# Substitutions in a nanobody against an SCP2 domain protein

The target was the SCP2 sterol-binding domain-containing protein from an Alphaproteobacteria bacterium.

Target sequence: MYSVGMSLEDLQQKIMTKLSLAPPLGAKIKFDCGEDGLILLDGTGPAPVFSTGAAAEAEADTTMHCTAETLRGIAAGTTDPTLAYMTGSLRIEGSLGYALKLAGILGD

Starting nanobody, numbered sequentially: QVQLVESGGGSVQAGGSLRLSCAASGRTGGILGMAWFRQAPGKERENVAVIAYSSGITYYAESVKGRFTISRDNAKNTVYLQMNSLKPEDTAVYYCAALVYDKSYDPYGNAEMYWGQGTQVTVSS

A model of the two together, with the target as the first chain:
């Protein structure tokens, strides 16, 4: 079975679905999934906005570094974000509080 | 602020058992998870076990799975590391760590890792 891995597009849709059911995040969060790509989530407005490519290089309050698999697990509620951080599967630059807040929203 | 104090370290022969304790004090209401790390001479500090407070889910390093158990006493803000079937390779200083979130700081809140001073575990062959 060949798996390209879950696309960042699929991850974006899952994140959007979870965020639409929660209060606004109040922050910009960057997802750096290495070879799988870079996404900027602007959660400062009434609805979340995703950017890719050059627009995703804008400044963020927090950058989350992890594999797409780890991010998918967090978004699906199958990976505990506290465990991911404390074990090193999730590395965070910038605001740790906002990253953990987002991960909590996603894991619901 | 959170302070962590480890206890229960000591010397034991291979095959033996030890139980480490880590008591947390201070502003402990924001603890999100607690962990044990260890550092052997000449090696980098490594994660041993983690317990996430909200979910109760645990993690173990592959080298200790089936031999070590992390557990928590909710009433006492204390975590334990039960170490069974000890090997000379388990010799290290063991550190307790806590990830603590503090919303009182600003609108975003903040999270920090706090560390204990460590307790020595020595396993002789």
């Amino acid at each position: 079975m060949y798996s390209v891995g879950m696309s960042l597009e699929d991850l974006q849709q899952k994140i959007m679905t979870k965020l639409s059911l929660a209060p606004p995040l109040g922050a910009k969060i960057k997802f750096d999934c290495g070879e799988d790509g870079l996404i900027l989530l602007d959660g400062t407005g009434p609805a979340p906005v995703f950017s890719t490519g050059a627009a995703a290089e804008a400044e963020a309050d927090t950058t989350m570094h992890c594999t797409a698999e780890t991010l998918r697990g967090i978004a699906a509620g199958t990976t505990d974000p506290t465990l991911a951080y404390m074990t090193g599967s999730l590395r965070i630059e910038g605001s740790l509080g906002y990253a953990l807040k987002l991960a909590g929203i996603l894991g619901d | 602020q959170v302070q962590l104090v480890e206890s229960g370290g000591g010397s034991v022969q291979a095959g033996g058992s030890l139980r480490l304790s880590c008591a947390a004090s201070g502003r402990t209401g924001g603890i999100l998870g607690m962990a044990w790390f260890r550092q052997a001479p000449g090696k980098e500090r490594e994660n041993v076990a983690v317990i996430a407070y909200s979910s109760g889910i645990t993690y173990y390093a592959e080298s200790v799975k089936g031999r070590f158990t992390i557990s928590r006493d909710n009433a006492k803000n204390t975590v334990y590391l039960q170490m069974n079937s000890l090997k000379p390779e388990d010799t290290a200083v063991y550190y307790c760590a806590a990830l603590v979130y503090d919303k009182s700081y600003d609108p975003y809140g903040n999270a920090e890792m706090y560390w204990g001073q460590g307790t020595q575990v020595t396993v002789s062959s």

None of these binders was made or assayed, so all structures and binding effects are predictions.

## Step 1: L32F/Y108F

In the starting binder, our first reference, CDR1's L32 grazed target T82 and L100, while CDR3's Y108 lay against target Y98. The modelled interface came out worse with L32F/Y108F, and the pair was dropped. F108 kept Y98 and added target K101, but F32 lost L100. Either the bulkier F32 or the missing tyrosine hydroxyl could have been responsible.

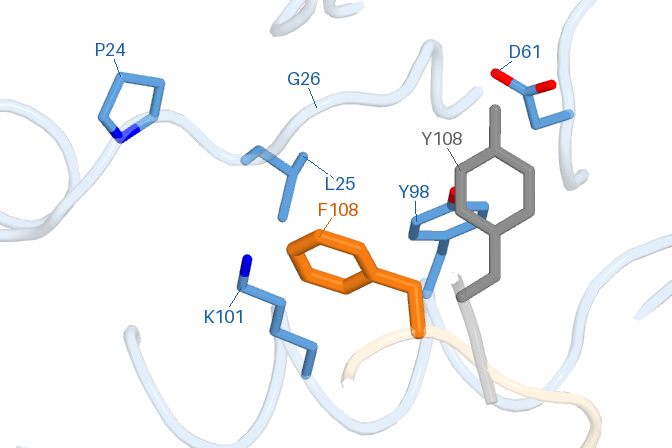
Y108F near target Y98 and K101, with the old side chain gray, the new one orange and target residues blue. The close-ups each come from a single predicted structure, whose polar contacts are dashed; some don't hold up in repeat predictions, and the text doesn't count them.

## Step 2: L99G

Binder L99, in CDR3, rested on Y85 and M86 of a target helix. What L99G produced was weaker predicted binding, so leucine stayed. Glycine only brushed M86, suggesting that this hydrophobic patch needed a side chain to cover it.

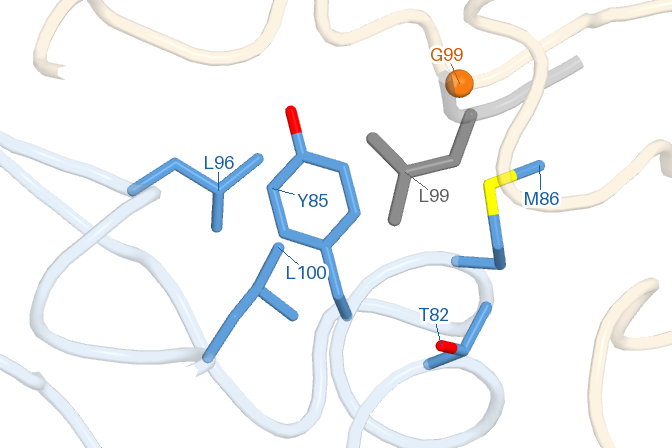
L99G facing target Y85, M86 and L100.

## Step 3: S54K/I57R

In the binder's CDR2, S54 had no consistent target contact and I57 leaned on target L83. The prediction flagged an affinity gain, and S54K/I57R became the reference. K54 remained unengaged, while R57 hydrogen-bonded to the backbone of target T78. Arginine's reach toward this loop is a plausible cause, although neither substitution was tried alone.

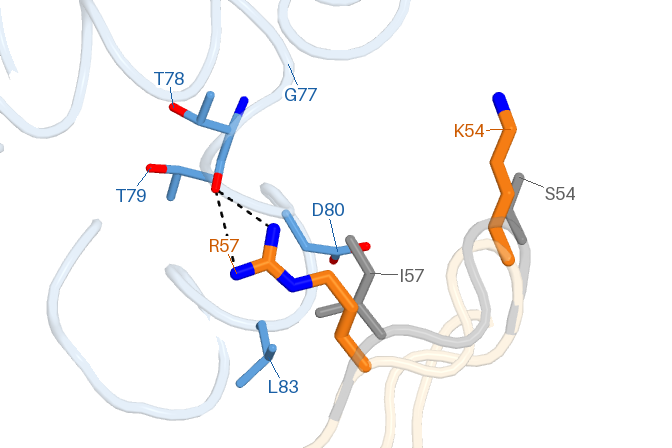
I57R and S54K with target G77 through D80 and L83.

## Step 4: G109P

Binder G109, in CDR3, only skimmed target S95 and G97. G109P strengthened computed binding and was carried forward. Proline settled against target G97, Y98 and K101, while binder L99 gained target L100 and binder Y101 gained K101. The ring probably added nonpolar surface and steadied the loop against this helix.

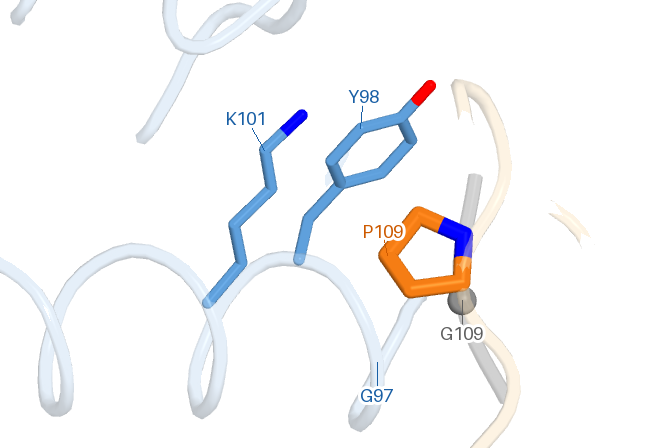
G109P beside target G97, Y98 and K101.

## Step 5: A52N/Y101L

Binder A52, in CDR2, sat against target T82 and L83, and Y101, in CDR3, covered target G97, L100 and K101. The computed call was weakened binding, so the reference stood. N52 hydrogen-bonded to target D80, but the bonds from binder N47, S55 and R57 disappeared, and L101 merely grazed G97. One new bond apparently could not offset these losses.

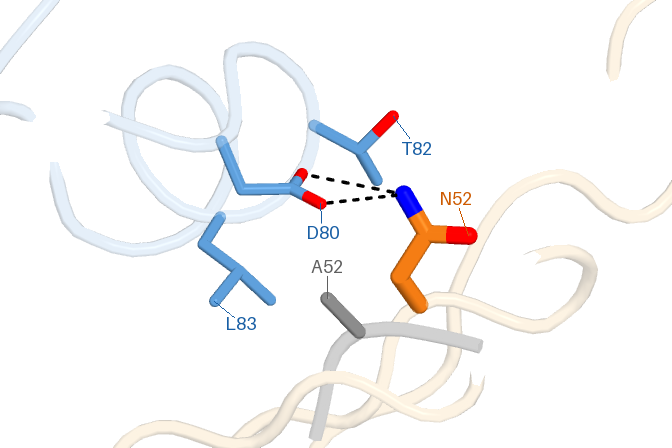
A52N near target D80, T82 and L83.

## Step 6: S55G/Y101N

Binder S55, in CDR2, hydrogen-bonded to target D80, while Y101 spanned target G97, L100 and K101. Had S55G/Y101N been adopted, the expected hold on the target would have been weaker. Neither replacement kept a stable contact, and binder P107 lost its backbone hydrogen bond to target Y98. Both new residues were probably too short to reach their former partners.

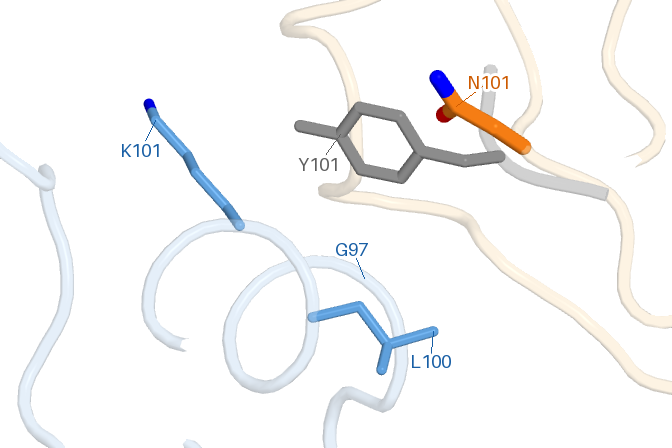
Y101N with target G97, L100 and K101.

## Step 7: P107L/P109I

In CDR3, the backbone of P107 bonded to target Y98, and P109 rested on target G97, Y98 and K101. The predicted interface was worse than the reference's, so both prolines stayed. I109 retained all three partners, but L107 lost the bond, binder Y101 slipped off K101, and binder Y108 off Y98. Removing two prolines may have loosened the loop.

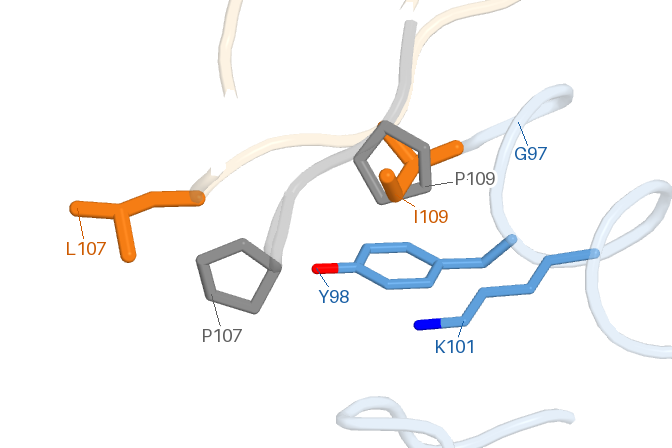
P109I and P107L alongside target G97, Y98 and K101.

## Step 8: T58I

Binder T58, in CDR2, made glancing contact with target L83. T58I produced essentially unaltered predicted binding and was not retained. Isoleucine touched L83 just as lightly, suggesting a peripheral position, although binder L99 picked up target T82.

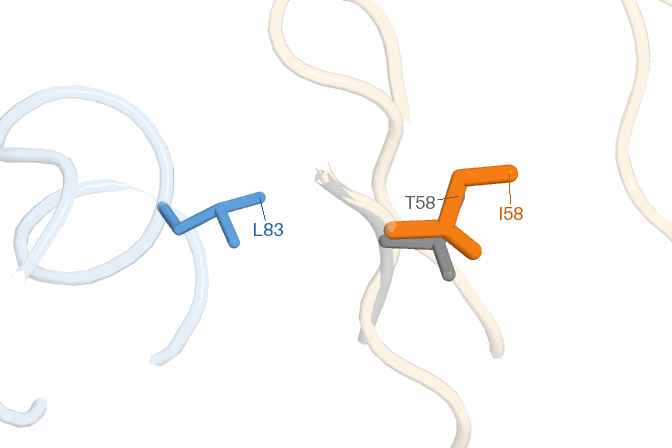
T58I near target L83.

## Step 9: G33S/Y108N

Binder G33, in CDR1, brushed target T82 and M86, and Y108 lay against target Y98. The model flagged a loss of affinity, and the pair was discarded. N108 hydrogen-bonded to Y98, while S33 stayed marginal. Target M86 gained binder A35 but lost binder L99 and its bond from N47, and target T82 exchanged binder A52 for L99. This rearrangement or the missing aromatic ring could explain the cost.

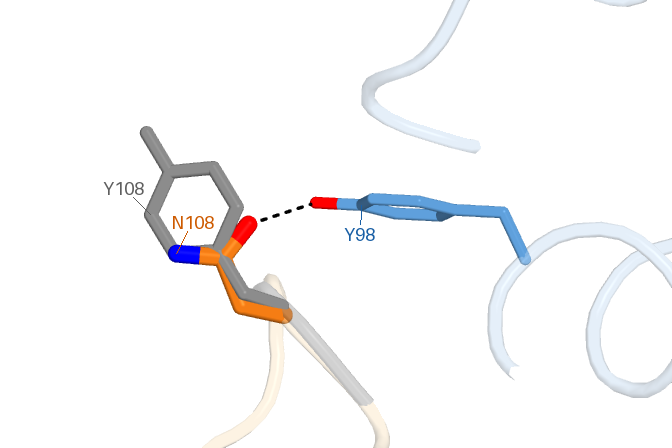
Y108N beside target Y98.

## Step 10: S104G/P107G

Binder S104, in CDR3, had no lasting target contact, while P107 made its backbone bond to target Y98. S104G/P107G strengthened predicted binding and became the reference. G104 remained unengaged and G107 only grazed Y98, so the contacts do not explain the gain. Glycine may have relieved strain in the loop.

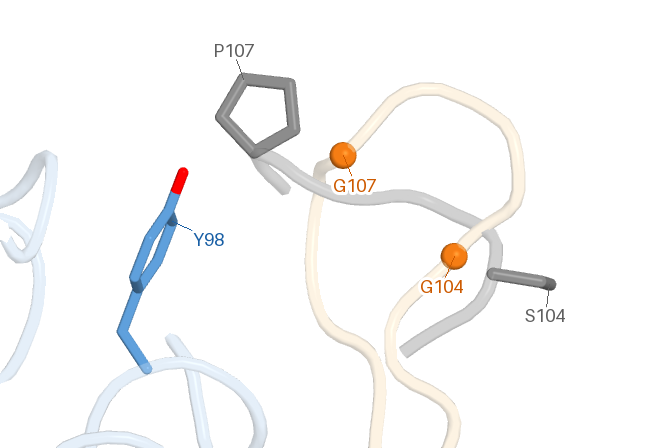
P107G and S104G with target Y98.

## Step 11: I51Y/R57Y

In CDR2, I51 skimmed target L83, and R57 now bonded to the backbone of both target G77 and T78. The computed call was roughly unchanged binding, and the reference was kept. Y51 had no stable contact, while Y57 lightly touched target T78, D80 and L83. Arginine's bonds thus seemed dispensable, unless I51Y compensated indirectly.

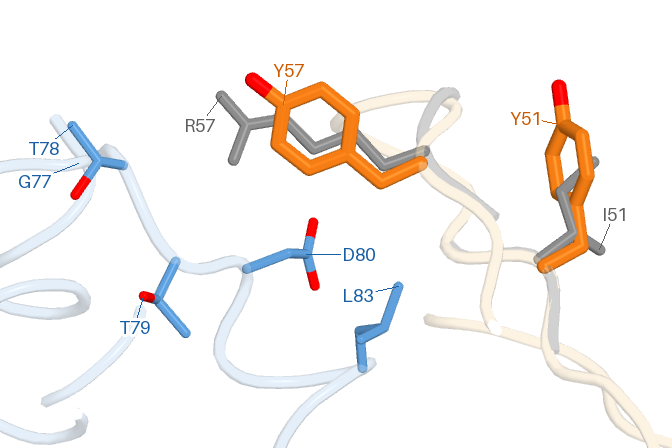
R57Y and I51Y with target G77 through D80 and L83.

## Step 12: S55N/Y101K

Binder S55 still bonded to target D80, and Y101 covered target G97, L100 and K101. With S55N/Y101K, the target was predicted to be held far more weakly, and the pair was rejected. N55 preserved the bond, but the new lysine found no steady partner. Binder A52 also lost target T82, and P109 lost target K101. Trading a ring for a positive charge near the target's own K101 is a plausible explanation.

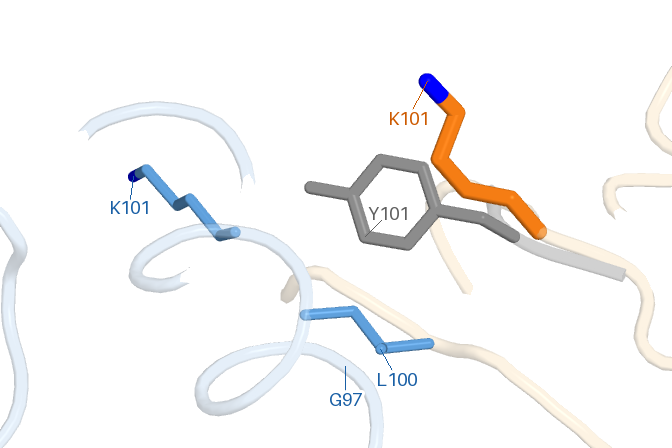
Binder Y101K opposite target G97, L100 and K101.

## Step 13: S55A/A111F

Binder S55 offered its hydroxyl to target D80, and A111, in CDR3, nestled against target L96. The modelled interface was far worse, leaving the reference in place. A55 lost the bond. F111 reached target L96, G97 and L100, but binder Y101 came off target L100 and K101, and P109 off target Y98. The large ring may have displaced its neighbours, compounding the lost bond.

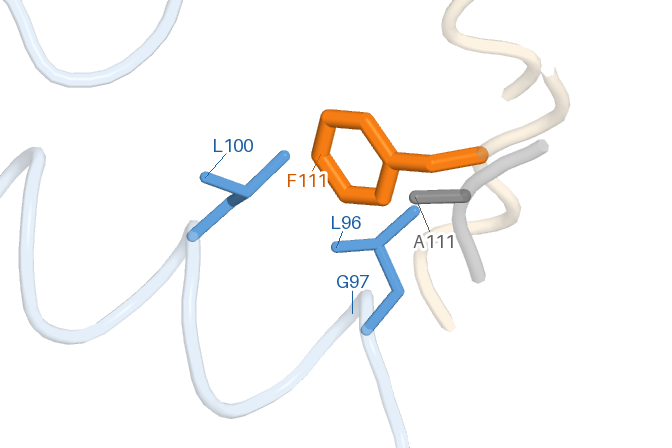
A111F beside target L96, G97 and L100.

## Step 14: A52M/Y101K

Binder A52 fitted against target T82 and L83, with Y101 over target G97, L100 and K101. This pair produced much weaker computed binding and was dropped. M52 kept alanine's partners, but the lysine was again unengaged. Binder N47, S55 and R57 lost hydrogen bonds, despite new packing by N47 and Y59. The same bonds broke in step 5, suggesting that bulk at position 52 shifted this face of the binder.

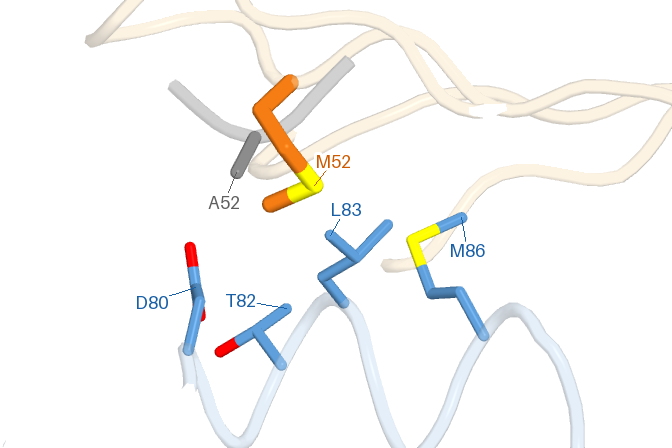
A52M near target D80, T82, L83 and M86.

## Step 15: P109Y

Binder P109 sat against target G97, Y98 and K101. P109Y was flagged as a predicted affinity loss, so proline stayed. Tyrosine kept G97 and K101 but lost Y98. Since glycine had also fared worse, as had isoleucine in a pair, proline's compact shape and constrained backbone probably mattered.

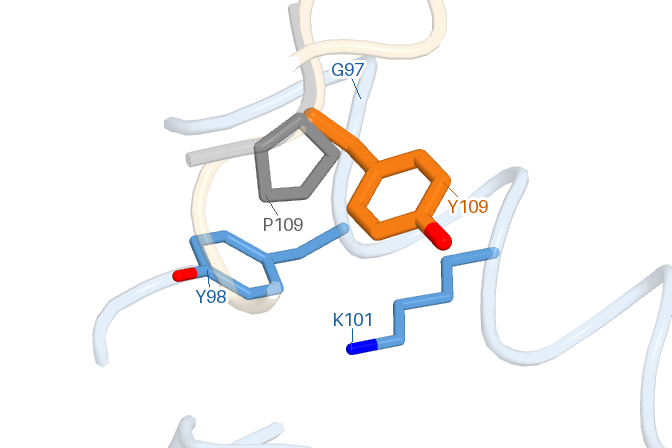
P109Y with target G97, Y98 and K101.

## Step 16: Y108Q/A111T

By now binder Y108 only brushed target Y98, while A111 remained against target L96. Y108Q/A111T greatly weakened modelled binding and was set aside. Q108 stayed marginal and T111 added target L100, but binder Y101 lost target L100 and K101, and binder M113 lost target Y85. As in step 13, enlarging position 111 may have crowded out Y101.

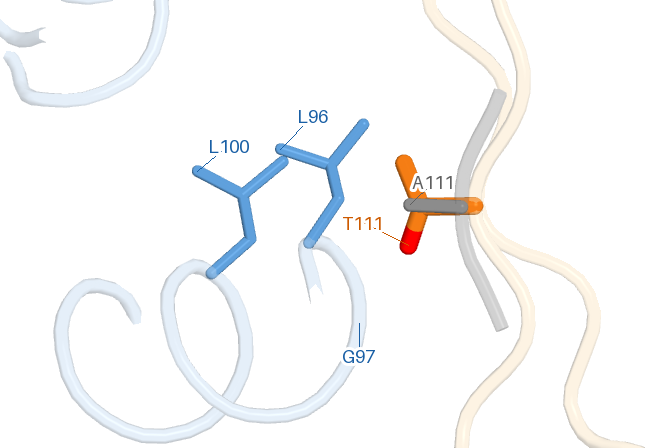
A111T near target L96, G97 and L100.

## Step 17: S55L/Y101I

Binder S55 engaged target D80, and Y101 lay across target G97, L100 and K101. The computed call was weakened binding, and the reference stood. L55 had no stable contact, and I101 only skimmed tyrosine's three partners. Leucine lacks a hydroxyl for D80, and isoleucine probably could not match the ring's reach.

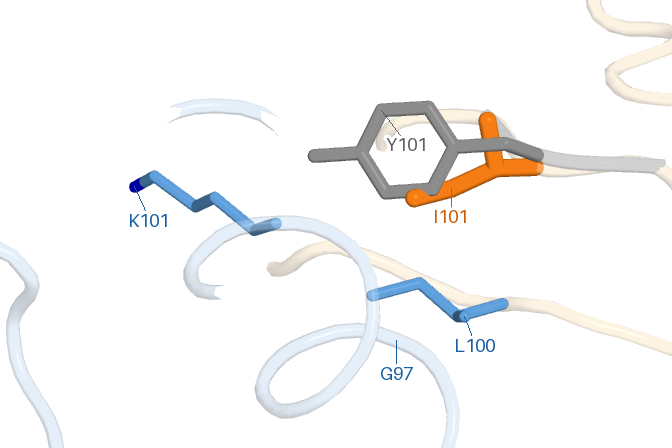
Y101I facing target G97, L100 and K101.

## The final design

The best design carried S54K/I57R/S104G/P107G/G109P. It was predicted to bind far better than the start, with a confidently modelled interface.

Final sequence: QVQLVESGGGSVQAGGSLRLSCAASGRTGGILGMAWFRQAPGKERENVAVIAYKSGRTYYAESVKGRFTISRDNAKNTVYLQMNSLKPEDTAVYYCAALVYDKGYDGYPNAEMYWGQGTQVTVSS

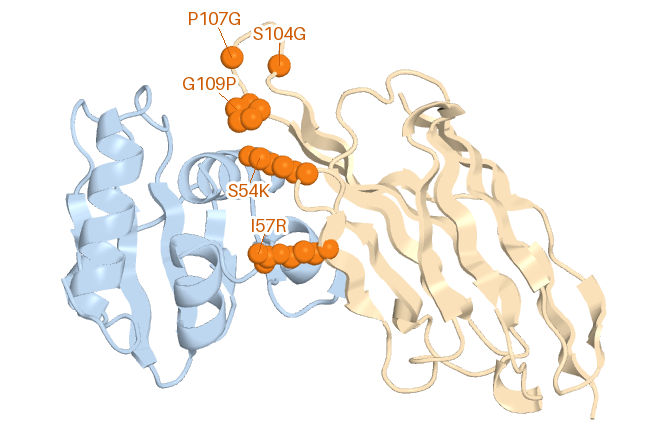
The final complex, with the target pale blue, the binder pale orange and side chains that differ from the start as orange spheres.

## What this target wants

The predictions favored hydrophobic cover over the target's T82 to T87 helix, supplied by binder V50, A52, Y59, L99 and M113. Of these, only L99 was tested alone. Along the target's L96 to K101 helix, they favored proline at binder position 109, tyrosine at 101 and a small alanine at 111, with binder L32 and L99 also meeting target L100.

Polar binder residues completed the site: S55 bonded to target D80, framework N47 to the backbone of target M86, and R57 to that of target G77 and T78. Position 57 also tolerated tyrosine alongside I51Y. Glycines at 104 and 107 were favored together, so rigidity did not seem useful throughout CDR3.

The predictions argued against removing the L99 side chain or replacing P109. They also disfavored enlarging A52 or A111, losing the S55 hydroxyl, and replacing Y101, especially with lysine, though these lessons rest on paired substitutions. New contacts generally did not pay when neighbouring residues lost theirs.